The target is a DUF1883 domain-containing protein.

Target sequence: MEYSYSKMNLKKGDIVEVNLEKQANVILLDHINYVKFKNQRNYDYYGGFAKKNPCRMRVPNTGTWYLVVNQDGNSGIVNFSINTIQN

Starting minibinder sequence: MPPPDVELLYVKFGQEKVTVVFKVSGDPRERSLVFPRKNIKQGDVEFYSLDPDNYSYVTVKRGGKTYNFRFRYPDAEEILAEEQ

Computed backbone of the complex, before any changes:
Amino acid sequence: MEYSYSKMNLKKGDIVEVNLEKQANVILLDHINYVKFKNQRNYDYYGGFAKKNPCRMRVPNTGTWYLVVNQDGNSGIVNFSINTIQN
Amino acid sequence: MPPPDVELLYVKFGQEKVTVVFKVSGDPRERSLVFPRKNIKQGDVEFYSLDPDNYSYVTVKRGGKTYNFRFRYPDAEEILAEEQ
């Protein structure tokens, strides 16, 4: 499975704003669930399939977060940019 | 009665439940709707656009009924769909 990701330290209430080159899955994972994701195990996540730019998601808890972007149907890497907006 | 202004904050997909978290305009409290994960079929959850001119959708099946939530950031409304 090919994917793009960004590791970030975020605070509760921060907004992650993502601009995508095309429609893609945009998911936000804490460290534990990112490890599960990498190991193809069941994981909890925030977000989903994004159809439009910009895509915004509020950070639920302070901590280390991984934003993962992949194309629906498991094909290809999707280029993206991220802004973090403090609450 | 018109729907209240609602801001979709996030949707969490857990192993047993899906949680939709939002705020109502004028109320600082975070609120949530919780759906059993087993009542949500693949493809029943289509969300999310934070484009202010478009809607994000959450579709959930619960108790044999289909519920559609449309969110426009920062707004939202609920649309009840016919079962089956």

All structures and binding effects described here are predicted by computation, and none has been measured.

Q: The binder's G43 sits in a loop and makes no steady contact with the target. After G43K, is the binder predicted to attach better than the starting design?

A: Yes, it attaches better in the model. K43 lies against the target's F49 and D72, probably because lysine's long chain can cover an aromatic ring that glycine cannot reach. This design becomes the parent, on which further mutations are made.

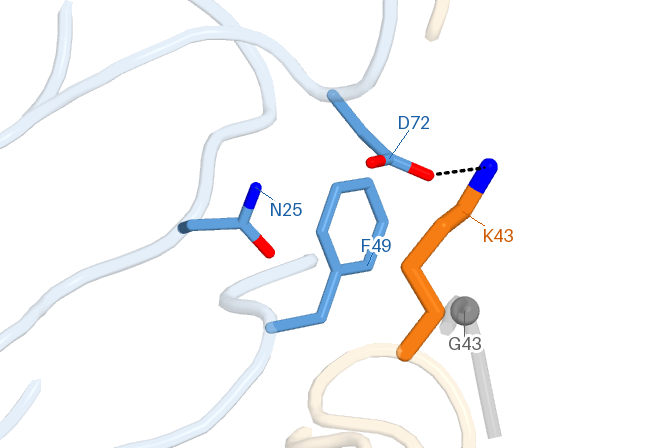
G43K beside the target's N25, F49 and D72, with the old side chain gray, the new one orange and target residues blue. Dashes in these pictures mark polar contacts in a single prediction; only those that persist from model to model count as bonds in the text.

Q: A81, in the binder's helix, has no lasting target contact. If A81L were made, would you expect a stronger or weaker binder?

A: Weaker, by prediction, so the parent stays. L81 makes no contact either. The backbone hydrogen bond between binder L9 and target R58 disappears, but the contacts do not explain how.

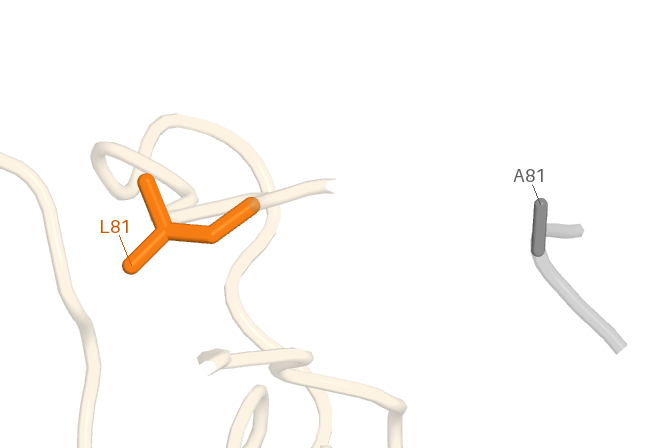
A81L, with no target residue near enough to draw.

Q: The binder's loop residue Q15 hydrogen-bonds to target D44 and the backbone of Y43, while K43 rests on target F49 and D72. Should Q15G/K43E bind less or more avidly than the parent?

A: Less avidly, the model says, and both mutations are dropped. G15 only grazes D44, E43 loses contact, and the binder shifts, giving up backbone bonds to target G47, F49 and R58 despite a new salt bridge from its K12 to D44. Removing glutamine's amide or bringing an acid near D72 could each be responsible.

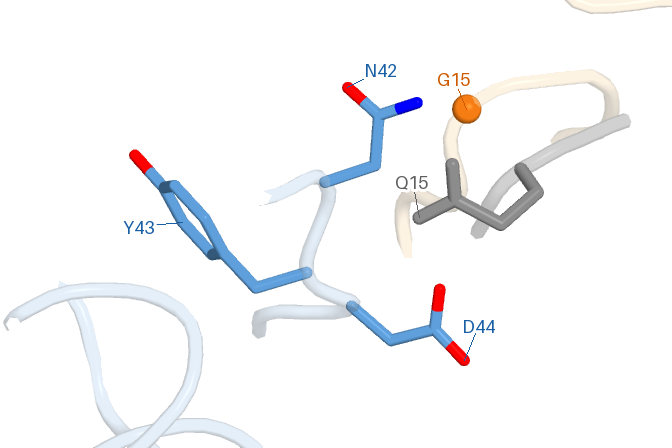
Q15G, shown with the target's N42, Y43 and D44.

Q: Y10, in the binder's first strand, lies against target Y46 and P60; its loop residue Y73 has no steady contact. Evaluate Y10V/Y73D: is the predicted binder better, worse or equivalent?

A: Far worse in the prediction, and discarded. No reliable bound arrangement emerges. Valine probably cannot replace a broad ring against tyrosine and proline, though the new charge at 73 may also contribute.

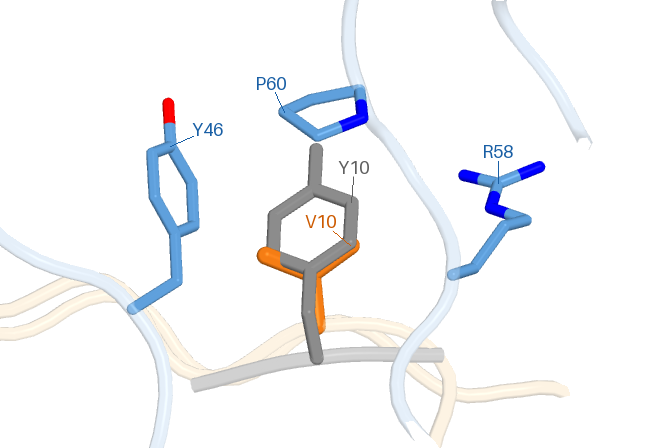
Y10V, shown with the target's Y46, R58 and P60.

Q: R62 and N68, in the binder's fifth and sixth strands, both lack steady target contacts. Would you rate R62A/N68T positive, negative or null for predicted affinity?

A: Positive, most likely, and this is the new parent. Neither new residue engages the target, but binder K12 now meets target D44, S49 meets P54, and S56 hydrogen-bonds to R56, while L9 loses its backbone pairing with R58. The effect looks indirect. Threonine suits strands, but neither mutation can be credited separately.

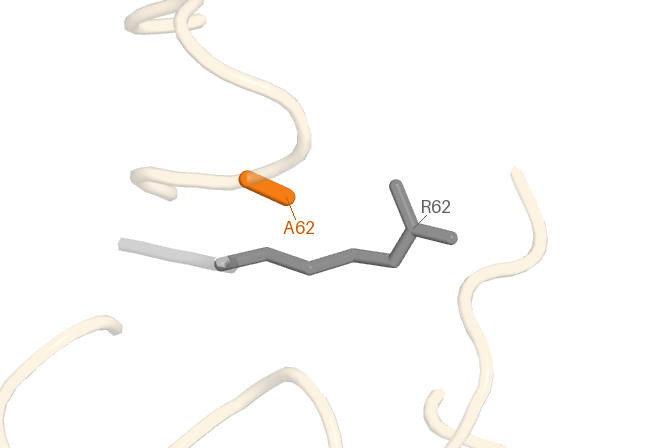
R62A, with no target residue within drawing range.

Q: In the binder's fourth strand, F47 contacts target G47, G48, C55 and M57 and pairs its backbone with F49 and K51. Binder S49 bonds to the backbones of target K52 and P54 and rests against that proline. What is the predicted effect of F47E/S49K on binding?

A: Strongly negative, so the parent stands. The model cannot place the binder with confidence. A carboxylate probably fits poorly on the largely nonpolar patch that the ring covered, and lysine removes serine's small hydroxyl side chain at the same time.

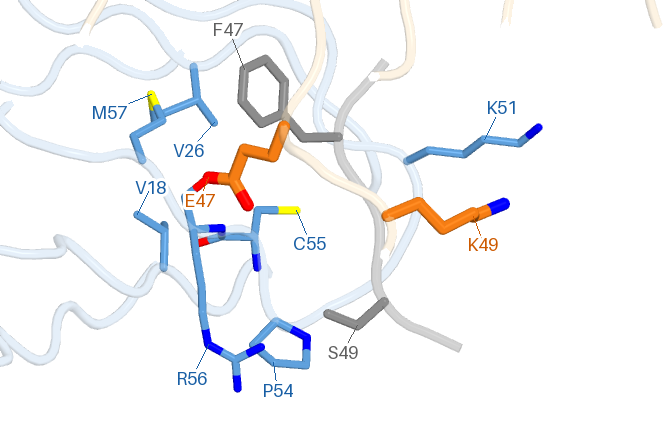
F47E/S49K overlaid on the parent's pose, with target residues including K51, P54, C55 and M57.

Q: F13, in the binder's first strand, lies against target Y45 and pairs with its backbone. S56, in the fifth strand, hydrogen-bonds to target R56. After F13M/S56R, is the binder expected to attach better?

A: No, it is predicted to attach far less well, and the pair is rejected. M13 keeps both kinds of contact with Y45, but the new arginine sits near the target's own R56. The binder shifts, and its Q42 loses contacts with target Y45 and G48. Charge repulsion is a plausible cause, as is losing the ring at 13.

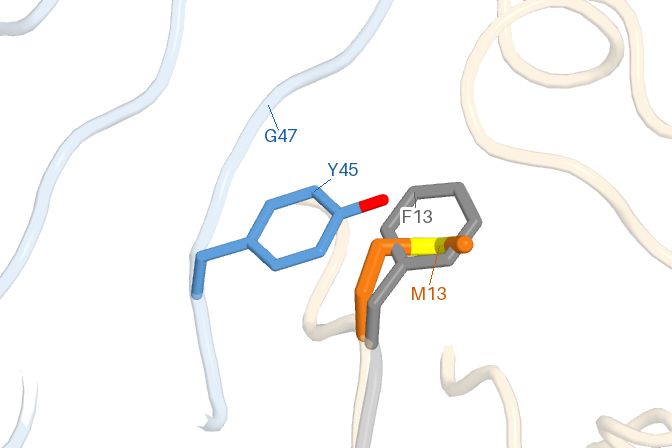
F13M, shown with the target's Y45 and G47.

Q: Also in the binder's first strand, L8 just brushes target R58, while F13 still rests on Y45. If L8I/F13R were made, would you expect a stronger or weaker binder?

A: Much weaker, as computed, and neither is kept. I8 and R13 retain their predecessors' contacts, yet the pose moves and binder Q42 loses contacts with target N25, Y45 and G48. Both replacements of F13 accompany a shift, suggesting that its ring helps seat the binder, although neither was tested alone.

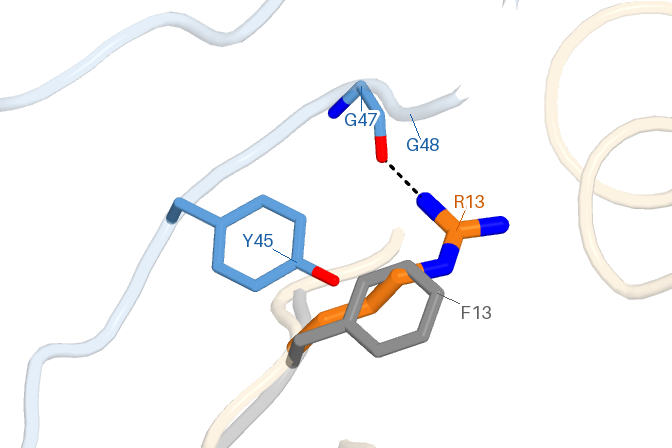
F13R, shown with the target's Y45, G47 and G48.

Q: V11, in the binder's first strand, pairs its backbone with target G47, and its loop residue L50 lightly touches target K52. Should V11P/L50V bind less or more avidly than the parent?

A: Far less avidly, by prediction, so it is set aside. No dependable complex is found. Proline lacks a backbone NH and distorts strands, making it the likelier culprit, though L50V is not separated from it.

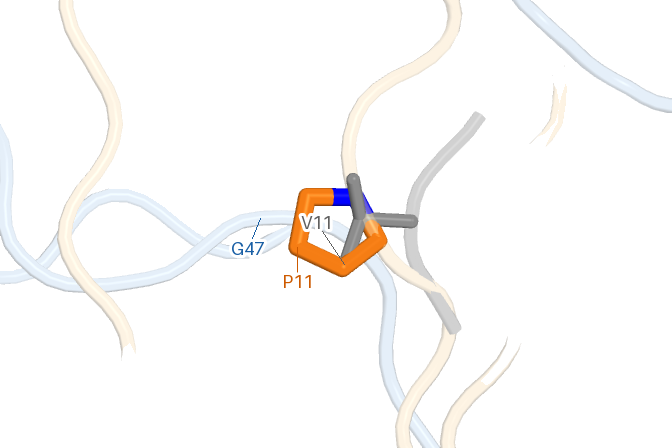
V11P, shown with the target's G47.

Q: Binder F47 still covers target G47, G48, C55 and M57, while R72, in a binder loop, has no steady contact. Evaluate F47Y/R72A: is the predicted binder better, worse or equivalent?

A: Better in the model, and it becomes the parent. Y47 keeps the ring's contacts, hydrogen-bonds to the backbone of target G47, and adds backbone pairing with K52. A72 bonds through its backbone to target R58, and binder F71 settles against M57 and R58, though binder Q42 loses its bond to Y45. Both the added hydroxyl and the removal of a positive charge near R58 could help.

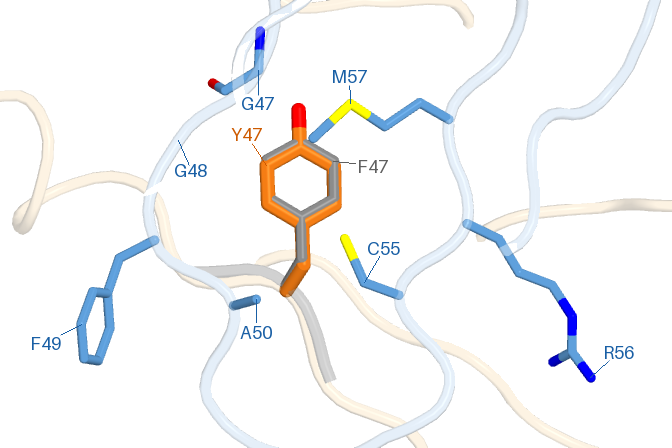
F47Y among target residues including G47, G48, C55 and M57.

Q: E7, in the binder's first strand, forms a salt bridge with target R58; S32, in its third strand, has no steady contact. Would you rate E7N/S32T positive, negative or null for predicted affinity?

A: Positive, most likely, and both are carried forward. The salt bridge is gone and neither new residue holds the target. Binder Q42 regains its bond to target Y45, while binder V45 leaves G48. The contacts hardly explain the gain, but the salt bridge appears dispensable.

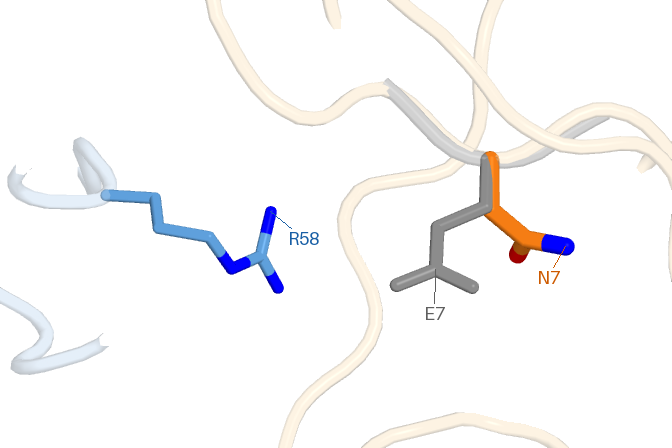
E7N, shown with the target's R58.

Q: In this parent, the backbone of the binder's strand residue L8 hydrogen-bonds to target R58. What is the predicted effect of L8W on binding?

A: Negative, so leucine stays. W8 leans on R58, but the hydrogen bond disappears, as do binder L9's contacts with R58 and binder Y47's pairing with K52. The bulky ring may displace a more useful backbone arrangement.

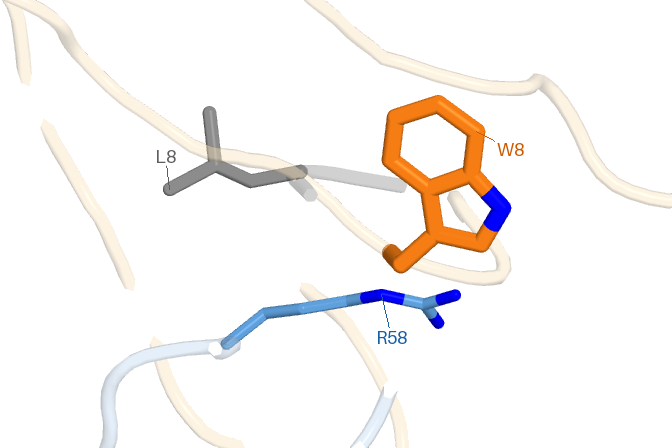
L8W, shown with the target's R58.

Q: The binder's I40, in a loop, and V60, in the fifth strand, make no regular target contact. After I40V/V60I, is the binder predicted to attach better?

A: No, it is modelled about as before, and the parent remains. Neither new residue engages the target, and such conservative hydrophobic swaps probably change little.

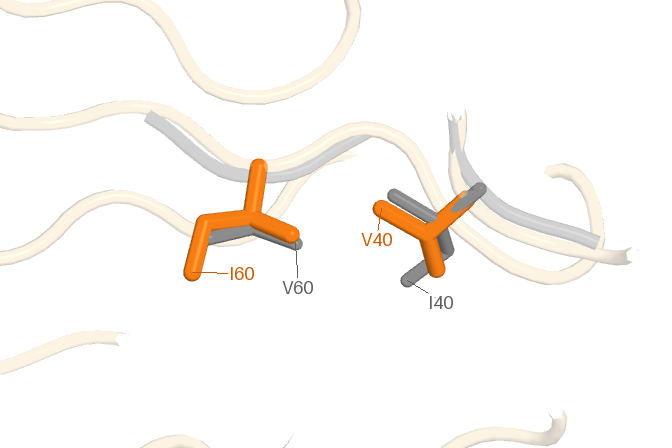
I40V/V60I, with no target residue close enough to show.

Q: The binder's loop residue L50, like I40, has no steady contact in this parent. If I40V/L50E were made, would you expect a stronger or weaker binder?

A: Neither; the prediction is comparable, and the pair is not adopted. V40 and E50 stay unengaged, so the added charge apparently finds no partner on the target.

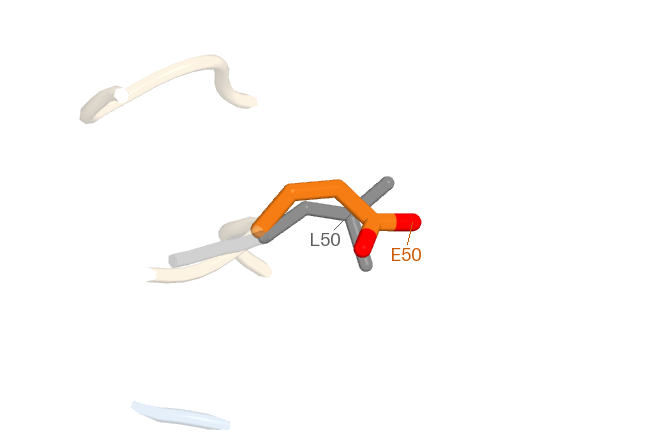
L50E, with no target residue in range to draw.

Q: P3, in a loop near the binder's N-terminus, has no lasting target contact. Should P3L bind less or more avidly than the parent?

A: About equally avidly in the model, so P3 stays. L3 makes no contact. A salt bridge appears between binder D51 and target K52, without an evident benefit.

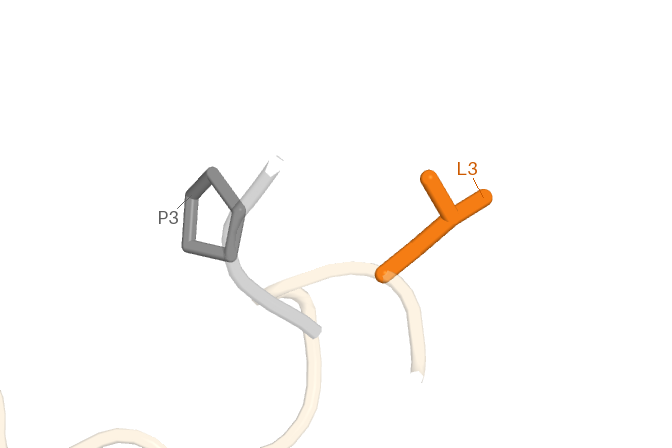
P3L, with no target residue near enough to appear.

Q: Binder V11 pairs with the backbone of target G47, and G14, in the loop after that strand, grazes target D44. Evaluate V11A/G14A: is the predicted binder better, worse or equivalent?

A: Worse, as computed, and not retained. Both alanines keep the old contacts, but binder Q15 and Y47 lose their bonds to the backbones of target Y43 and G47, respectively. Alanine favors strands less than valine and allows fewer turn shapes than glycine, so either mutation could disturb the local geometry.

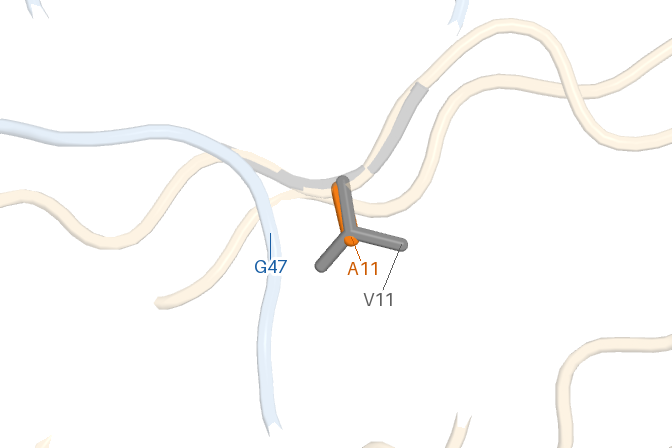
V11A, shown with the target's G47.

Q: S49, in the binder's fourth strand, bonds to the backbones of target K52 and P54 and lies against P54. Would you rate S49K alone positive, negative or null for predicted affinity?

A: Negative, most likely, and serine stays. K49 still touches P54 but loses the hydrogen bonds, and new contacts from binder Q42 and V45 to target G48 do not compensate. A small polar residue seems to suit this spot. The milder loss than with F47E/S49K suggests that F47E did harm too, although the parents differ.

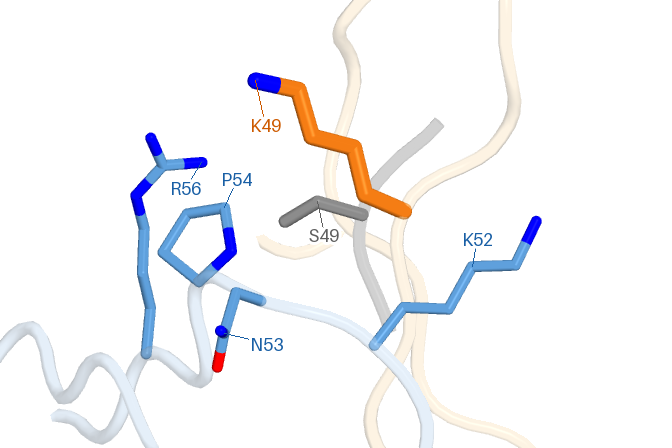
S49K, shown with the target's K52, N53, P54 and R56.

Q: The binder's loop residue Q42 touches target N25, Y45 and G48 and hydrogen-bonds to Y45. Binder Y47 covers target G47, G48, C55 and M57 and bonds to the target's backbone. What is the predicted effect of Q42E/Y47H on binding?

A: Strongly negative, and the parent is kept. The model finds no convincing placement. Histidine is smaller and more polar than the rings that worked at 47, and glutamate swaps a hydrogen-bond donor for a charge; either could be costly.

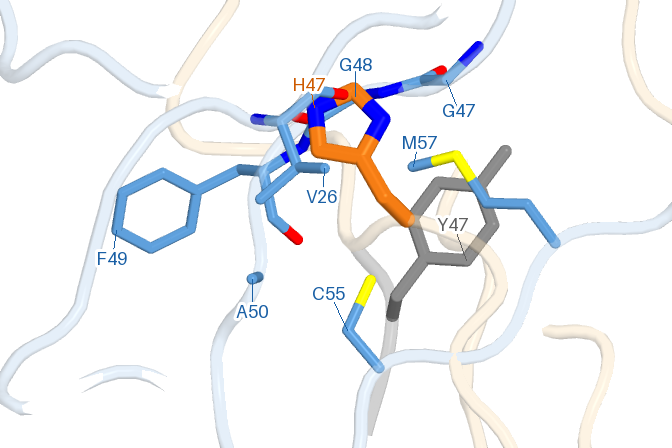
Y47H overlaid on the parent's pose, with target residues including G47, G48, C55 and M57.

Q: K12, in the binder's first strand, lies along target D44 and Y46, while its loop residue D75 skims target R58 and N87. After K12V/D75H, is the binder predicted to attach better?

A: No, far less well in the prediction, and both are discarded. The bound arrangement becomes uncertain. Valine lacks lysine's reach and positive charge beside D44, and histidine removes a negative charge near R58, so the loss cannot be assigned to one of them.

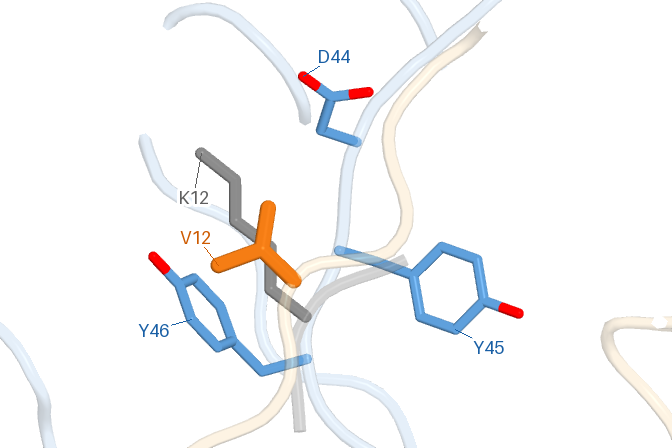
K12V, shown with the target's D44, Y45 and Y46.

The best design overall carries E7N/S32T/G43K/F47Y/R62A/N68T/R72A. It is predicted to bind far better than the starting design, with a confidently modelled interface.

Final sequence: MPPPDVNLLYVKFGQEKVTVVFKVSGDPRERTLVFPRKNIKQKDVEYYSLDPDNYSYVTVKAGGKTYTFRFAYPDAEEILAEEQ

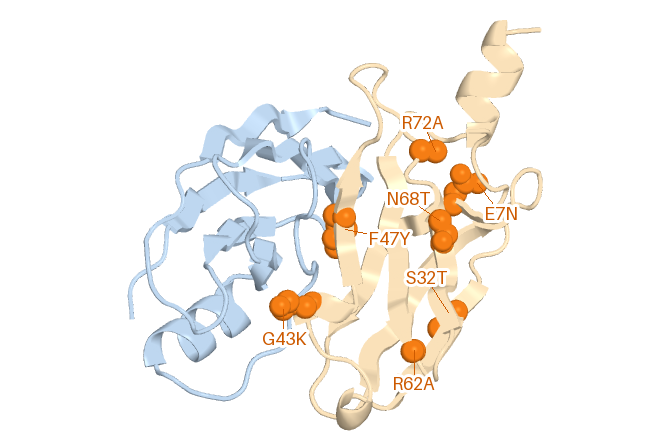
The whole final complex, with the target pale blue, the binder pale orange and the side chains that differ from the start as orange spheres.

The predictions favor a binder that pairs its backbone with the target along two stretches: binder V11 and F13 with target G47 and Y45, and binder V45, Y47 and S49 with target F49, K51 and K52. They favor a large, uncharged aromatic ring at binder position 47 over target G47, G48, C55 and M57, with tyrosine in the best design, and rings at 10 and 13 against target Y46, P60 and Y45. Around these, the favored binder has serines at 49 and 56, glutamines at 15 and 42 for hydrogen bonds, and lysines at 12 and 43 to reach target D44 and F49. Target R58 is held by the backbone of binder L8, L9 and A72, with no apparent need for a salt bridge, while binder F71 and Y73 cover target I15 and R56.

The predictions argue against tryptophan at binder position 8 and lysine at 49. Less certainly, since these came in pairs, they also discourage proline in the pairing strand, loss of the aromatic rings, an acid at 42, 43 or 47, and a positive charge facing the target's R56.